User: The target is the SSB domain of single-stranded DNA-binding protein from Buchnera aphidicola: INKVILIGYLGQDPDVRYMQNGSAVTNITLATSETWKDKNNGEIKEKTEWHRIVFFNKLAEIAGEYLKKGSQVYIEGSLQTRKWKDQNGIERYITEIIVSVGGTMQ

The starting antibody Fv is: VH: EVQLVQSGAEVKKPGSSVKVSCKASGYTSSSPHASWVRQAPGQGLEWMGEIDTTSGETYYAQKFQGRVTITADESTSTAYMELSSLRSEDTAVYYCARRPDKSSQYFAYWGQGTLVTVSS VL: NFMLTQPHSVSESPGKTVTISCTRSSGSIGIQFIQWYQQRPGSAPTTVIYRDNKRPSGVPDRFSGSIDSSSNSASLTISGLKTEDEADYYCQSFDDSINAYVFGGGTKLTVL

In silico complex, binder last:
């Protein structure tokens, strides 16, 4: 099984691109945070994880139109790792969450 | 505003080729894509392929791959569809059609249609 | 790849309401936008609905589109039927996996 479920907040406005065939691709960065109280000193601790989320087609257009920086969103999707080459020709790997939408929280 | 005018009807023999033209007038710079859609008598609409008239890049439906060639002449605002190795089942009205913009996947503008009849 | 299935024909009386369905064979109907075209005899198609439920300028508001996820279908609804609505109607979507436009088989609307 390859399933990811997140609730989090957008770090920036969505990045909407259109392919030559008219298909939309939208990228967002989604922050999820955990907080707890440190048992040793009573301080509130926080850990934030950033996730790369990709929407395609109709959902990409909806995400681009509806979401903005600071929007809270519910995400269901799967992990996908792809290769790319940087400006020096070096192969790099990036892991993204490809969305099949379960709902919108905004 | 955008108008698409196609070449006239043609009668062809099996095994030959046909080339249909489609001249655009009005504002088309925001969507440089031209598609071809055919309709056999009494039948439905069937998408054949599309060209980006500025880059020359083409996409073809698998059914027509190898038989259809879509080209464009940007200087005359004219797109062309050539179908080779014609058979009687290629008898149809051939439409050119255009998207309203680059972000759309539907056809807002249609030519009047060109009847191509393939008979022995 | 997927197909869009429409009834072959529908009929209804002037002034009444008709609904034409468009069912997607595989994958969710909601993945792509659905368009509807009207084609009168001897004429090119014209758009009556785009992006599921939007009307181009000049299309009367008695034309509406909707999506039903539970039946995996789209619908064109025409209320207040007029004799000039007698035409063939096609739904259309896009199949991103094969980079192709997909039309339904068409529905002949007869206004009795």
């Amino acid at each position: 099984i390859n399933k990811v479920i997140l609730i989090g907040y957008l770090g920036q406005d969505p990045d909407v691109r259109y392919m030559q065939n008219g298909s939309a691709v939208t990228n967002i960065t989604l922050a999820t945070s955990e907080t707890w109280k440190d048992k040793n000193n009573g301080e509130i601790k926080e850990k934030t994880e950033w996730h790369r989320i990709v929407f395609f087609n109709k959902l990409a257009e909806i995400a681009g139109e509806y979401l903005k920086k600071g929007s809270q969103v519910y995400i269901e999707g799967s992990l996908q790792t792809r290769k790319w080459k940087d400006q020096n020709g070096i192969e790099r790997y990036i892991t993204e969450i490809i969305v099949s939408v379960g709902g919108t929280m905004q | 505003e955008v108008q698409l005018v196609q070449s006239g009807a043609e009668v062809k023999k099996p095994g030959s080729s046909v080339k249909v033209s489609c001249k655009a007038s009005g504002y088309t710079s925001s969507s440089p894509h031209a598609s071809w859609v055919r309709q056999a008598p009494g039948q439905g609409l069937e998408w054949m392929g599309e060209i980006d008239t500025t880059s020359g890049e083409t996409y073809y439906a698998q059914k027509f791959q190898g038989r259809v060639t879509i080209t464009a002449d940007e200087s005359t605002s004219t797109a062309y569809m050539e179908l080779s190795s014609l058979r009687s089942e290629d008898t149809a009205v051939y439409y050119c059609a255009r998207r309203p913009d680059k972000s759309s996947q539907y056809f807002a503008y249609w030519g009047q249609g060109t009847l191509v009849t393939v008979s022995s | 790849n997927f197909m869009l299935t429409q009834p072959h024909s529908v009929s209804e009386s002037p002034g009444k309401t008709v609904t034409i369905s468009c069912t997607r064979s595989s994958g969710s109907i909601g993945i792509q936008f659905i368009q509807w075209y009207q084609q009168r005899p001897g004429s090119a198609p014209t758009t009556v609905i785009y992006r599921d439920n939007k009307r181009p300028s000049g299309v009367p508001d008695r034309f509406s589109g909707s999506i039903d996820s539970s039946s995996n279908s789209a619908s064109l609804t025409i209320s207040g039927l007029k004799t000039e609505d007698e035409a063939d109607y096609y739904c259309q979507s896009f199949d991103d996996s094969i980079n192709a436009y997909v039309f339904g088989g068409g529905t002949k609307l007869t206004v009795l």

Where do they meet?

Expert: Every structure and effect described here is a prediction, with no binding measurements behind it. Numbering is sequential along each chain. The heavy-chain loops and light-chain CDR3 surround a target turn running from Tyr18 to Ser23. Light-chain CDR1 and CDR2 face target Asn57 and the adjoining helix, which carries Lys58 and Glu61.

User: What do light-chain Asp96→Leu and Tyr101→Leu do?

Expert: They are predicted to be very damaging. Originally, light-chain Asp96 hydrogen-bonds to target Ser23, and light-chain Tyr101 grazes target Asn21. Leucine's side chain cannot hydrogen-bond, which may matter, but the variant has no reliable pose to examine.

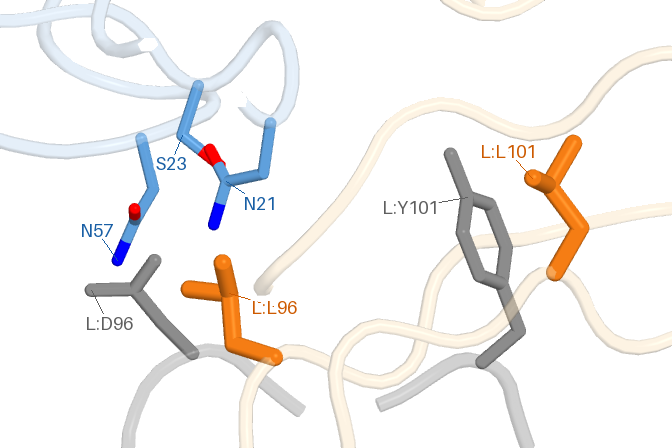
Light-chain Asp96→Leu and Tyr101→Leu beside target Asn21, Ser23 and Asn57, with old side chains gray, new ones orange and target residues blue. Here and below, any dashes link polar atoms that lie close in one sampled model; the text goes by what most predictions agree on, which may be fewer bonds.

User: And heavy-chain Ser103→Arg with light-chain Phe94→Ile?

Expert: Predicted affinity is about the same as the starting design's. Arginine takes over serine's contact with target Tyr18, and isoleucine takes over phenylalanine's with target Asn21. Nearby hydrogen bonds rearrange without evident benefit.

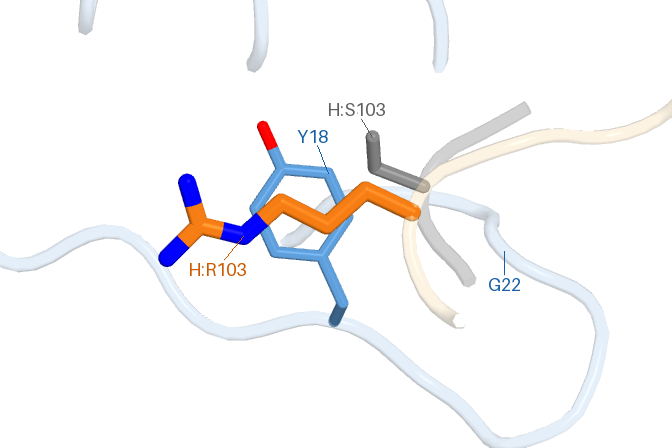
Heavy-chain Ser103→Arg with target Tyr18 and Gly22.

User: What about heavy-chain Ser103→Tyr and Ser104→Asn?

Expert: The pair is predicted to be harmless but no improvement, so the starting design stays. Tyrosine rests against target Tyr18 as serine does, while asparagine loses a faint contact with target Gly22.

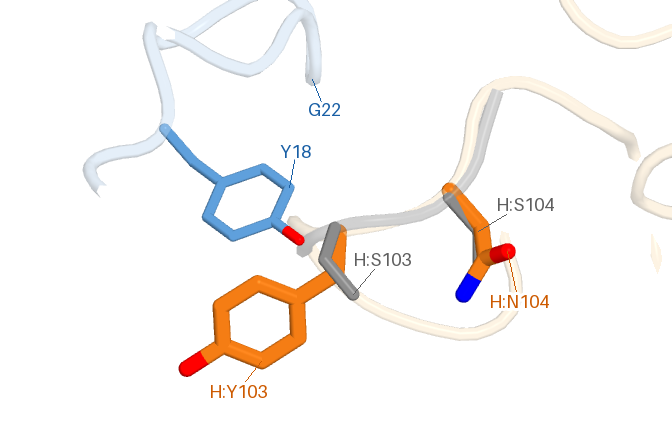
Heavy-chain Ser103→Tyr and Ser104→Asn with target Tyr18 and Gly22.

User: How do light-chain Gly30→Glu and Ile31→Thr fare?

Expert: This variant comes out ahead in the prediction and becomes the best design so far. Glycine only brushes target Lys58, whereas glutamate forms a salt bridge with it. Threonine keeps isoleucine's backbone-to-backbone hydrogen bond to that lysine. The new charge pair is the likely benefit, though neither mutation is tested alone.

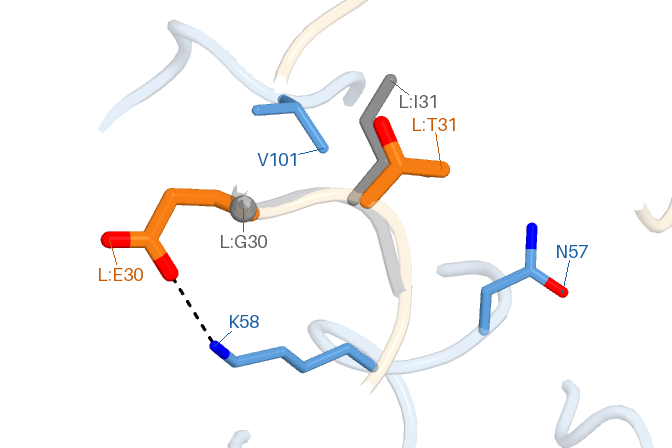
Light-chain Gly30→Glu and Ile31→Thr with target Asn57, Lys58 and Val101.

User: What about heavy-chain Glu57→Tyr and Tyr59→Arg, plus light-chain Phe33→Asp?

Expert: Predicted affinity is far lower. Beforehand, both heavy-chain residues only skim target Gln20, while light-chain Phe33 lies against target Lys58 and Glu61. Aspartate would remove that ring and put negative charge near a glutamate, a plausible penalty, but the variant cannot be placed with confidence.

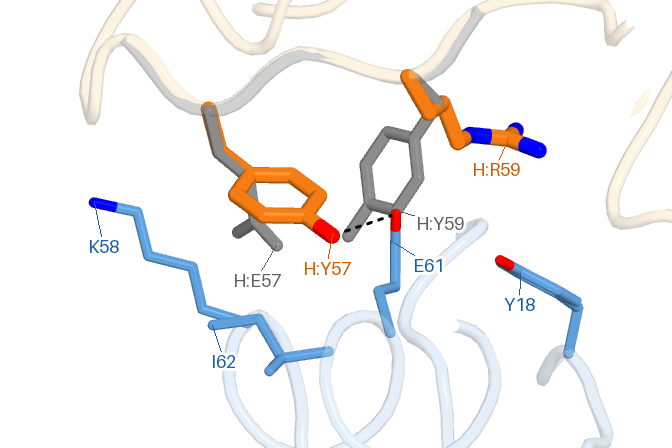
Heavy-chain Glu57→Tyr and Tyr59→Arg, the old binder overlaid on the new pose, with target Tyr18, Lys58, Glu61 and Ile62.

User: And heavy-chain Gln105→Asp with light-chain Glu30→Val?

Expert: Together they are predicted to be very harmful. The glutamine hydrogen-bonds to target Ser23 and the Asn21 backbone, and the glutamate pairs with target Lys58. No dependable pose emerges, but aspartate may be too short for those bonds, and valine cannot form a salt bridge.

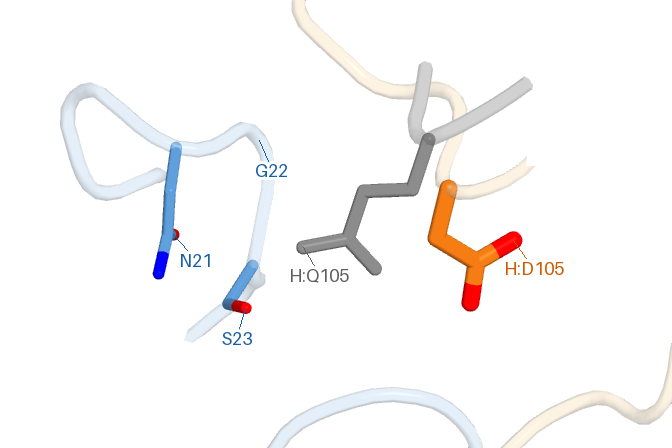
Heavy-chain Gln105→Asp with target Asn21, Gly22 and Ser23.

User: What happens with light-chain Gln32→Met and Phe33→Trp?

Expert: Predicted affinity is higher, and both mutations carry forward. Methionine lies against target Asn57, as glutamine does. Tryptophan keeps phenylalanine's contacts with target Lys58 and Glu61, reaches Ile62 and hydrogen-bonds to Glu61. Light-chain Arg51 also gains a salt bridge to target Glu65. The larger ring, with its NH donor, probably suits this helix, although methionine may contribute.

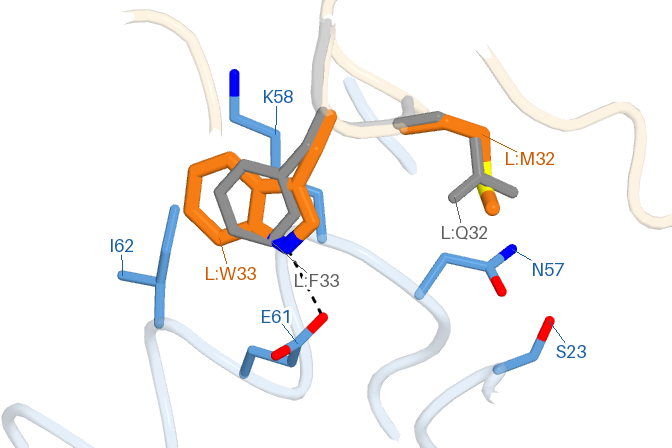
Light-chain Gln32→Met and Phe33→Trp with target Asn57, Lys58, Glu61 and Ile62.

User: What about heavy-chain Lys102→Arg with light-chain Ala100→Gly?

Expert: The variant comes out level in the prediction and is not kept. Lysine brushes target Met19 and Gly22, and arginine adds only a glancing touch on target Gln20. Light-chain position 100 makes no lasting contact either way.

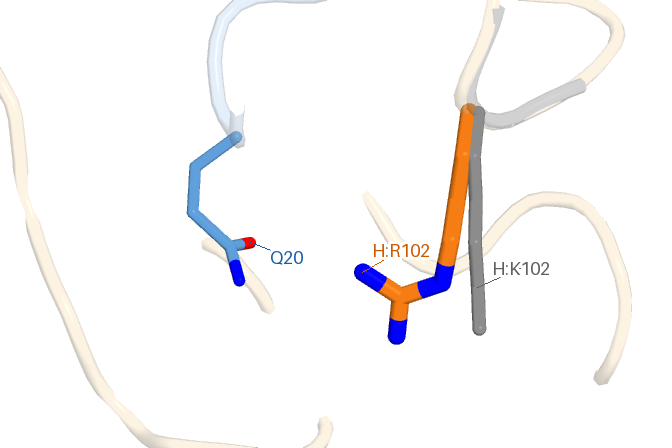
Heavy-chain Lys102→Arg with target Gln20.

User: And light-chain Ser28→Asn with Trp33→Phe?

Expert: This pair is inferior by the score. Asparagine touches target Val101 more lightly than serine does. Phenylalanine gives up the target Ile62 contact and Glu61 hydrogen bond, and light-chain Arg51 loses its bridge to target Glu65. Reduced contact with the helix is a likely cause.

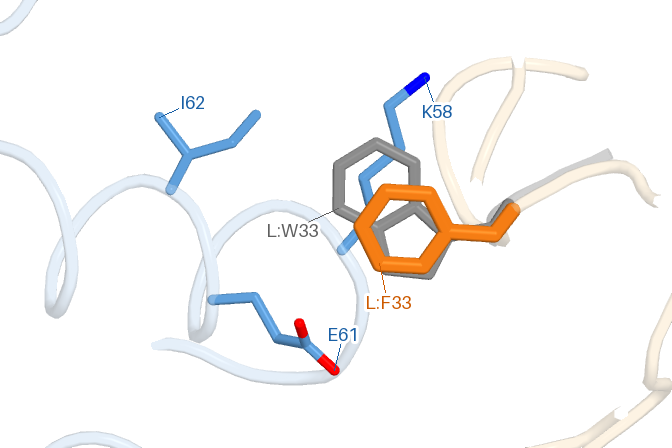
Light-chain Trp33→Phe with target Lys58, Glu61 and Ile62.

User: How about heavy-chain Lys102→Arg and Ser103→Arg, with light-chain Ser28→Asn?

Expert: The combination is predicted to be slightly helpful and becomes the best design so far. Heavy-chain Arg102 hydrogen-bonds to target Gln20, where lysine only grazes the turn. Heavy-chain Arg103 and light-chain Asn28 keep the serines' contacts with target Tyr18 and Val101, respectively. The new bond may help, but each mutation also appears in an earlier variant without a gain, so none earns sole credit.

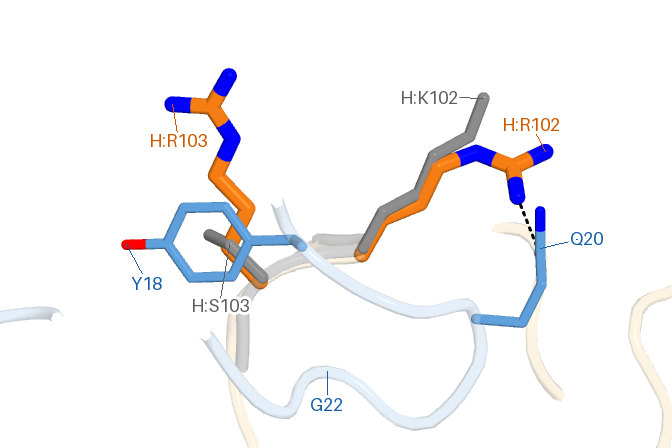
Heavy-chain Lys102→Arg and Ser103→Arg with target Tyr18, Gln20 and Gly22.

User: What do heavy-chain Arg103→Leu and light-chain Glu30→Tyr and Arg51→His do?

Expert: They come out far behind in the prediction. Leucine still meets target Tyr18. Tyrosine lies against target Lys58, Leu59 and Ile62 but forfeits glutamate's salt bridge, while histidine loses arginine's bridges to target Glu61 and Glu65. Added packing apparently cannot replace those charge pairs.

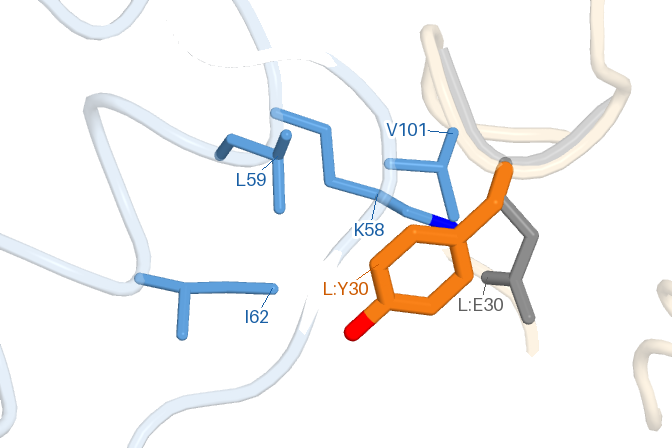
Light-chain Glu30→Tyr with target Lys58, Leu59, Ile62 and Val101.

User: And light-chain Glu30→Asp with Trp33→Phe?

Expert: Predicted affinity is lower. The shorter aspartate keeps the salt bridge to target Lys58 but misses Val101. Phenylalanine again lacks the target Ile62 contact and Glu61 hydrogen bond, and heavy-chain Arg102 loses its bond to target Gln20. Even conservative replacements seem to sacrifice useful reach.

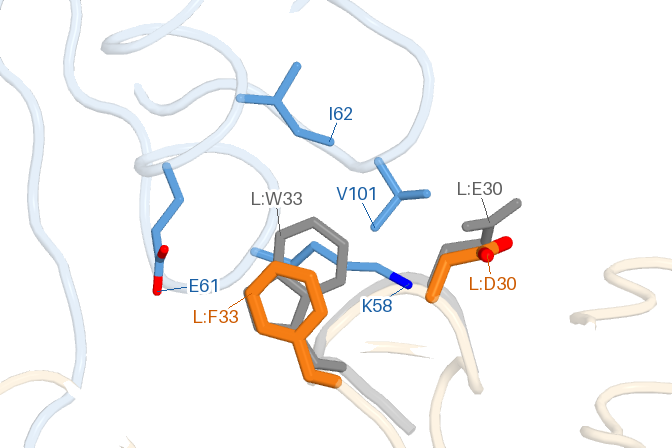
Light-chain Glu30→Asp and Trp33→Phe with target Lys58, Glu61, Ile62 and Val101.

User: What about light-chain Glu30→Gln and Thr31→Asp?

Expert: These are predicted to be tolerated, with no gain, and are not adopted. Glutamine replaces the salt bridge to target Lys58 with a hydrogen bond. Aspartate keeps threonine's backbone bond and takes over glutamate's contact with target Val101. A neutral polar partner for the lysine may therefore suffice, at least with an acid next door.

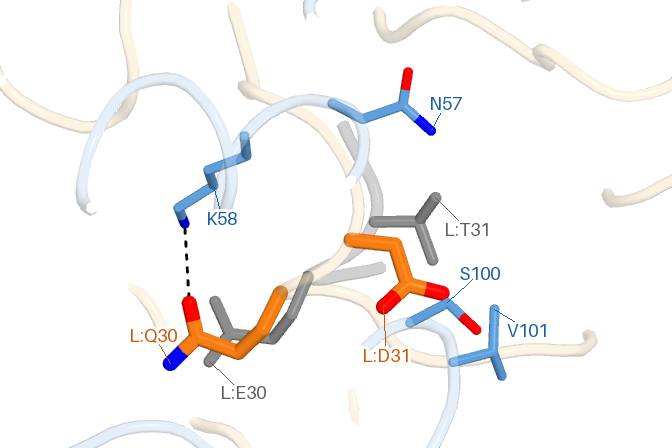
Light-chain Glu30→Gln and Thr31→Asp with target Asn57, Lys58, Ser100 and Val101.

User: How do heavy-chain Tyr59→Asn and Gln105→Tyr fare with light-chain Trp33→Phe?

Expert: By the score, this variant is far inferior. Asparagine loses a faint contact with target Gln20. The new tyrosine trades glutamine's hydrogen bonds for others to target Glu61 and the Gly22 and Ala24 backbones, while heavy-chain Arg99 and Arg102 lose their bonds to target Gln20. Its bulk may disturb the fit around the turn, though phenylalanine also reduces contact with the helix.

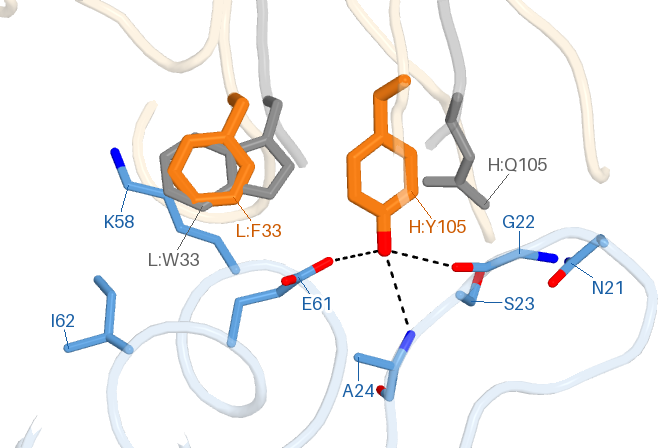
Heavy-chain Gln105→Tyr and light-chain Trp33→Phe with target Asn21 to Ala24, Lys58, Glu61 and Ile62.

User: And heavy-chain Arg103→Ile with light-chain Asp96→Tyr?

Expert: The pair is predicted to be highly damaging. Isoleucine preserves the contact with target Tyr18. Tyrosine drops aspartate's hydrogen bond to target Ser23 and leans on Asn57, and heavy-chain Arg99 and Arg102 again lose their bonds to target Gln20. A large ring may fit poorly where the small polar residue sits.

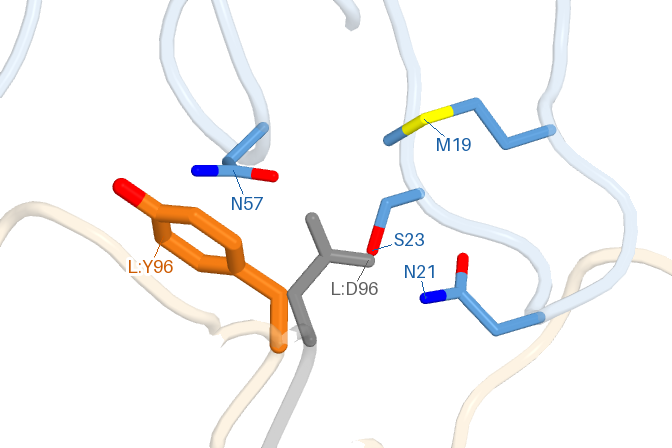
Light-chain Asp96→Tyr with target Met19, Asn21, Ser23 and Asn57.

User: What about heavy-chain Arg103→Ser with light-chain Met32→Phe and Trp33→Phe?

Expert: This variant comes out behind in the prediction. Heavy-chain position 103 still touches target Tyr18, and light-chain position 32 still touches target Asn57. Tryptophan's extra helix contacts disappear, as does heavy-chain Arg102's bond to target Gln20, and either loss could contribute.

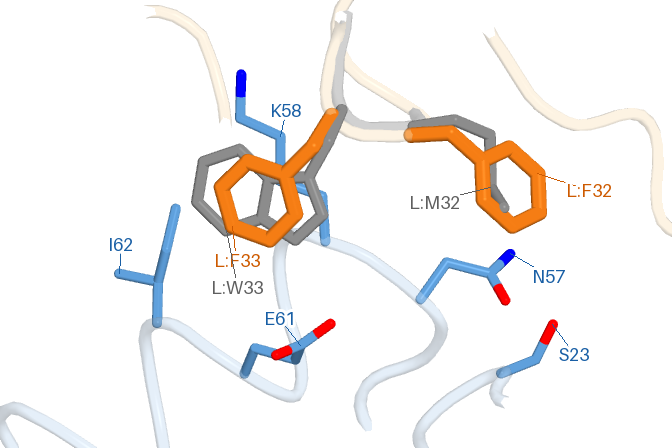
Light-chain Met32→Phe and Trp33→Phe with target Asn57, Lys58, Glu61 and Ile62.

User: What do light-chain Glu30→Ile and Phe94→Ser do?

Expert: They are predicted to be harmful. Isoleucine retains the contact with target Val101 but cannot pair with Lys58. Serine, much smaller than phenylalanine, no longer reaches target Asn21. The cost may come from either patch or both.

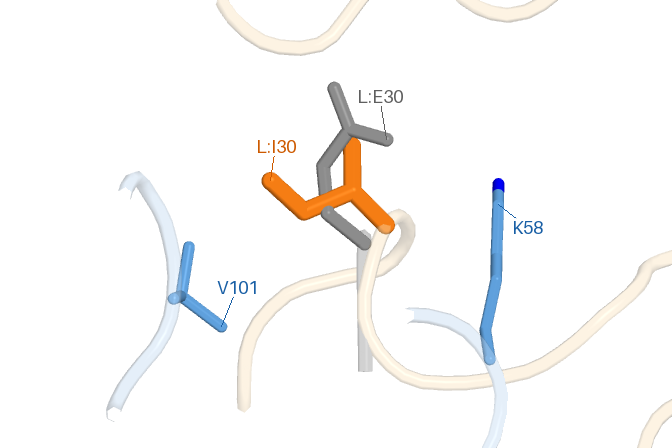
Light-chain Glu30→Ile with target Lys58 and Val101.

User: And light-chain Glu30→Asp, Trp33→Phe and Phe94→Ile?

Expert: Predicted affinity is lower than for the best design so far. Aspartate makes a backbone hydrogen bond to target Lys58 in place of the salt bridge and Val101 contact. Phenylalanine lacks tryptophan's extra helix contacts. Isoleucine still meets target Asn21, but heavy-chain Gln105 shifts its bonding from target Asn21 and Ser23 to Gly22. Several small losses may add up.

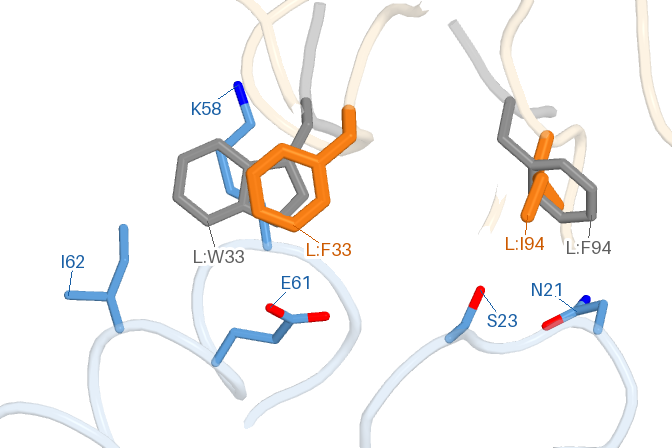
Light-chain Trp33→Phe and Phe94→Ile with target Asn21, Ser23, Lys58, Glu61 and Ile62.

User: Which design is best overall?

Expert: It combines heavy-chain Arg102 and Arg103 with light-chain Asn28, Glu30, Thr31, Met32 and Trp33, and its predicted affinity is far higher than the starting design's. Its sequence is: VH: EVQLVQSGAEVKKPGSSVKVSCKASGYTSSSPHASWVRQAPGQGLEWMGEIDTTSGETYYAQKFQGRVTITADESTSTAYMELSSLRSEDTAVYYCARRPDRRSQYFAYWGQGTLVTVSS VL: NFMLTQPHSVSESPGKTVTISCTRSSGNIETMWIQWYQQRPGSAPTTVIYRDNKRPSGVPDRFSGSIDSSSNSASLTISGLKTEDEADYYCQSFDDSINAYVFGGGTKLTVL

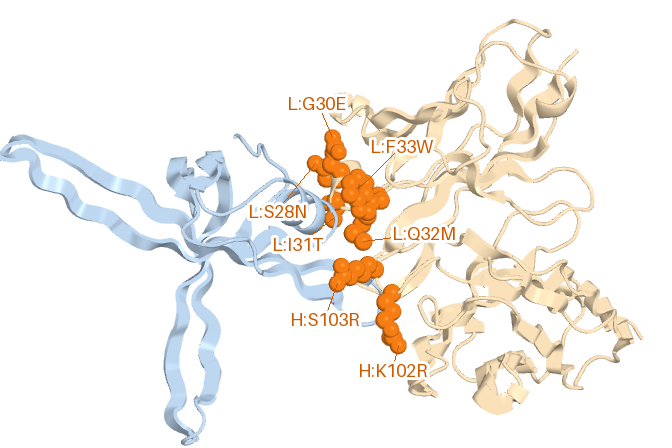
The whole final complex, target pale blue and binder pale orange, with side chains that differ from the start as orange spheres.

User: What does this target want from a binder?

Expert: At the helix, the predictions favor a large aromatic residue among complementary charges. Light-chain Trp33 covers target Lys58, Glu61 and Ile62. Light-chain Glu30 and Asp52 pair with target Lys58, and light-chain Arg51 with target Glu61 and Glu65.

At the turn, they favor hydrogen-bonding side chains: heavy-chain His33, Arg99 and Arg102 for target Gln20, and heavy-chain Gln105 with light-chain Asp96 and Asn99 for target Asn21 and Ser23. Light-chain position 94 seems to suit a sizeable hydrophobic residue, while heavy-chain position 103 reaches target Tyr18 with many side chains.

Because the mutations come in groups, individual cautions are inferences. The predictions argue against shrinking light-chain Trp33, removing light-chain Arg51's charge, placing hydrophobic residues at light-chain positions 30 or 96, and replacing heavy-chain Gln105 with a short acid or a bulky ring.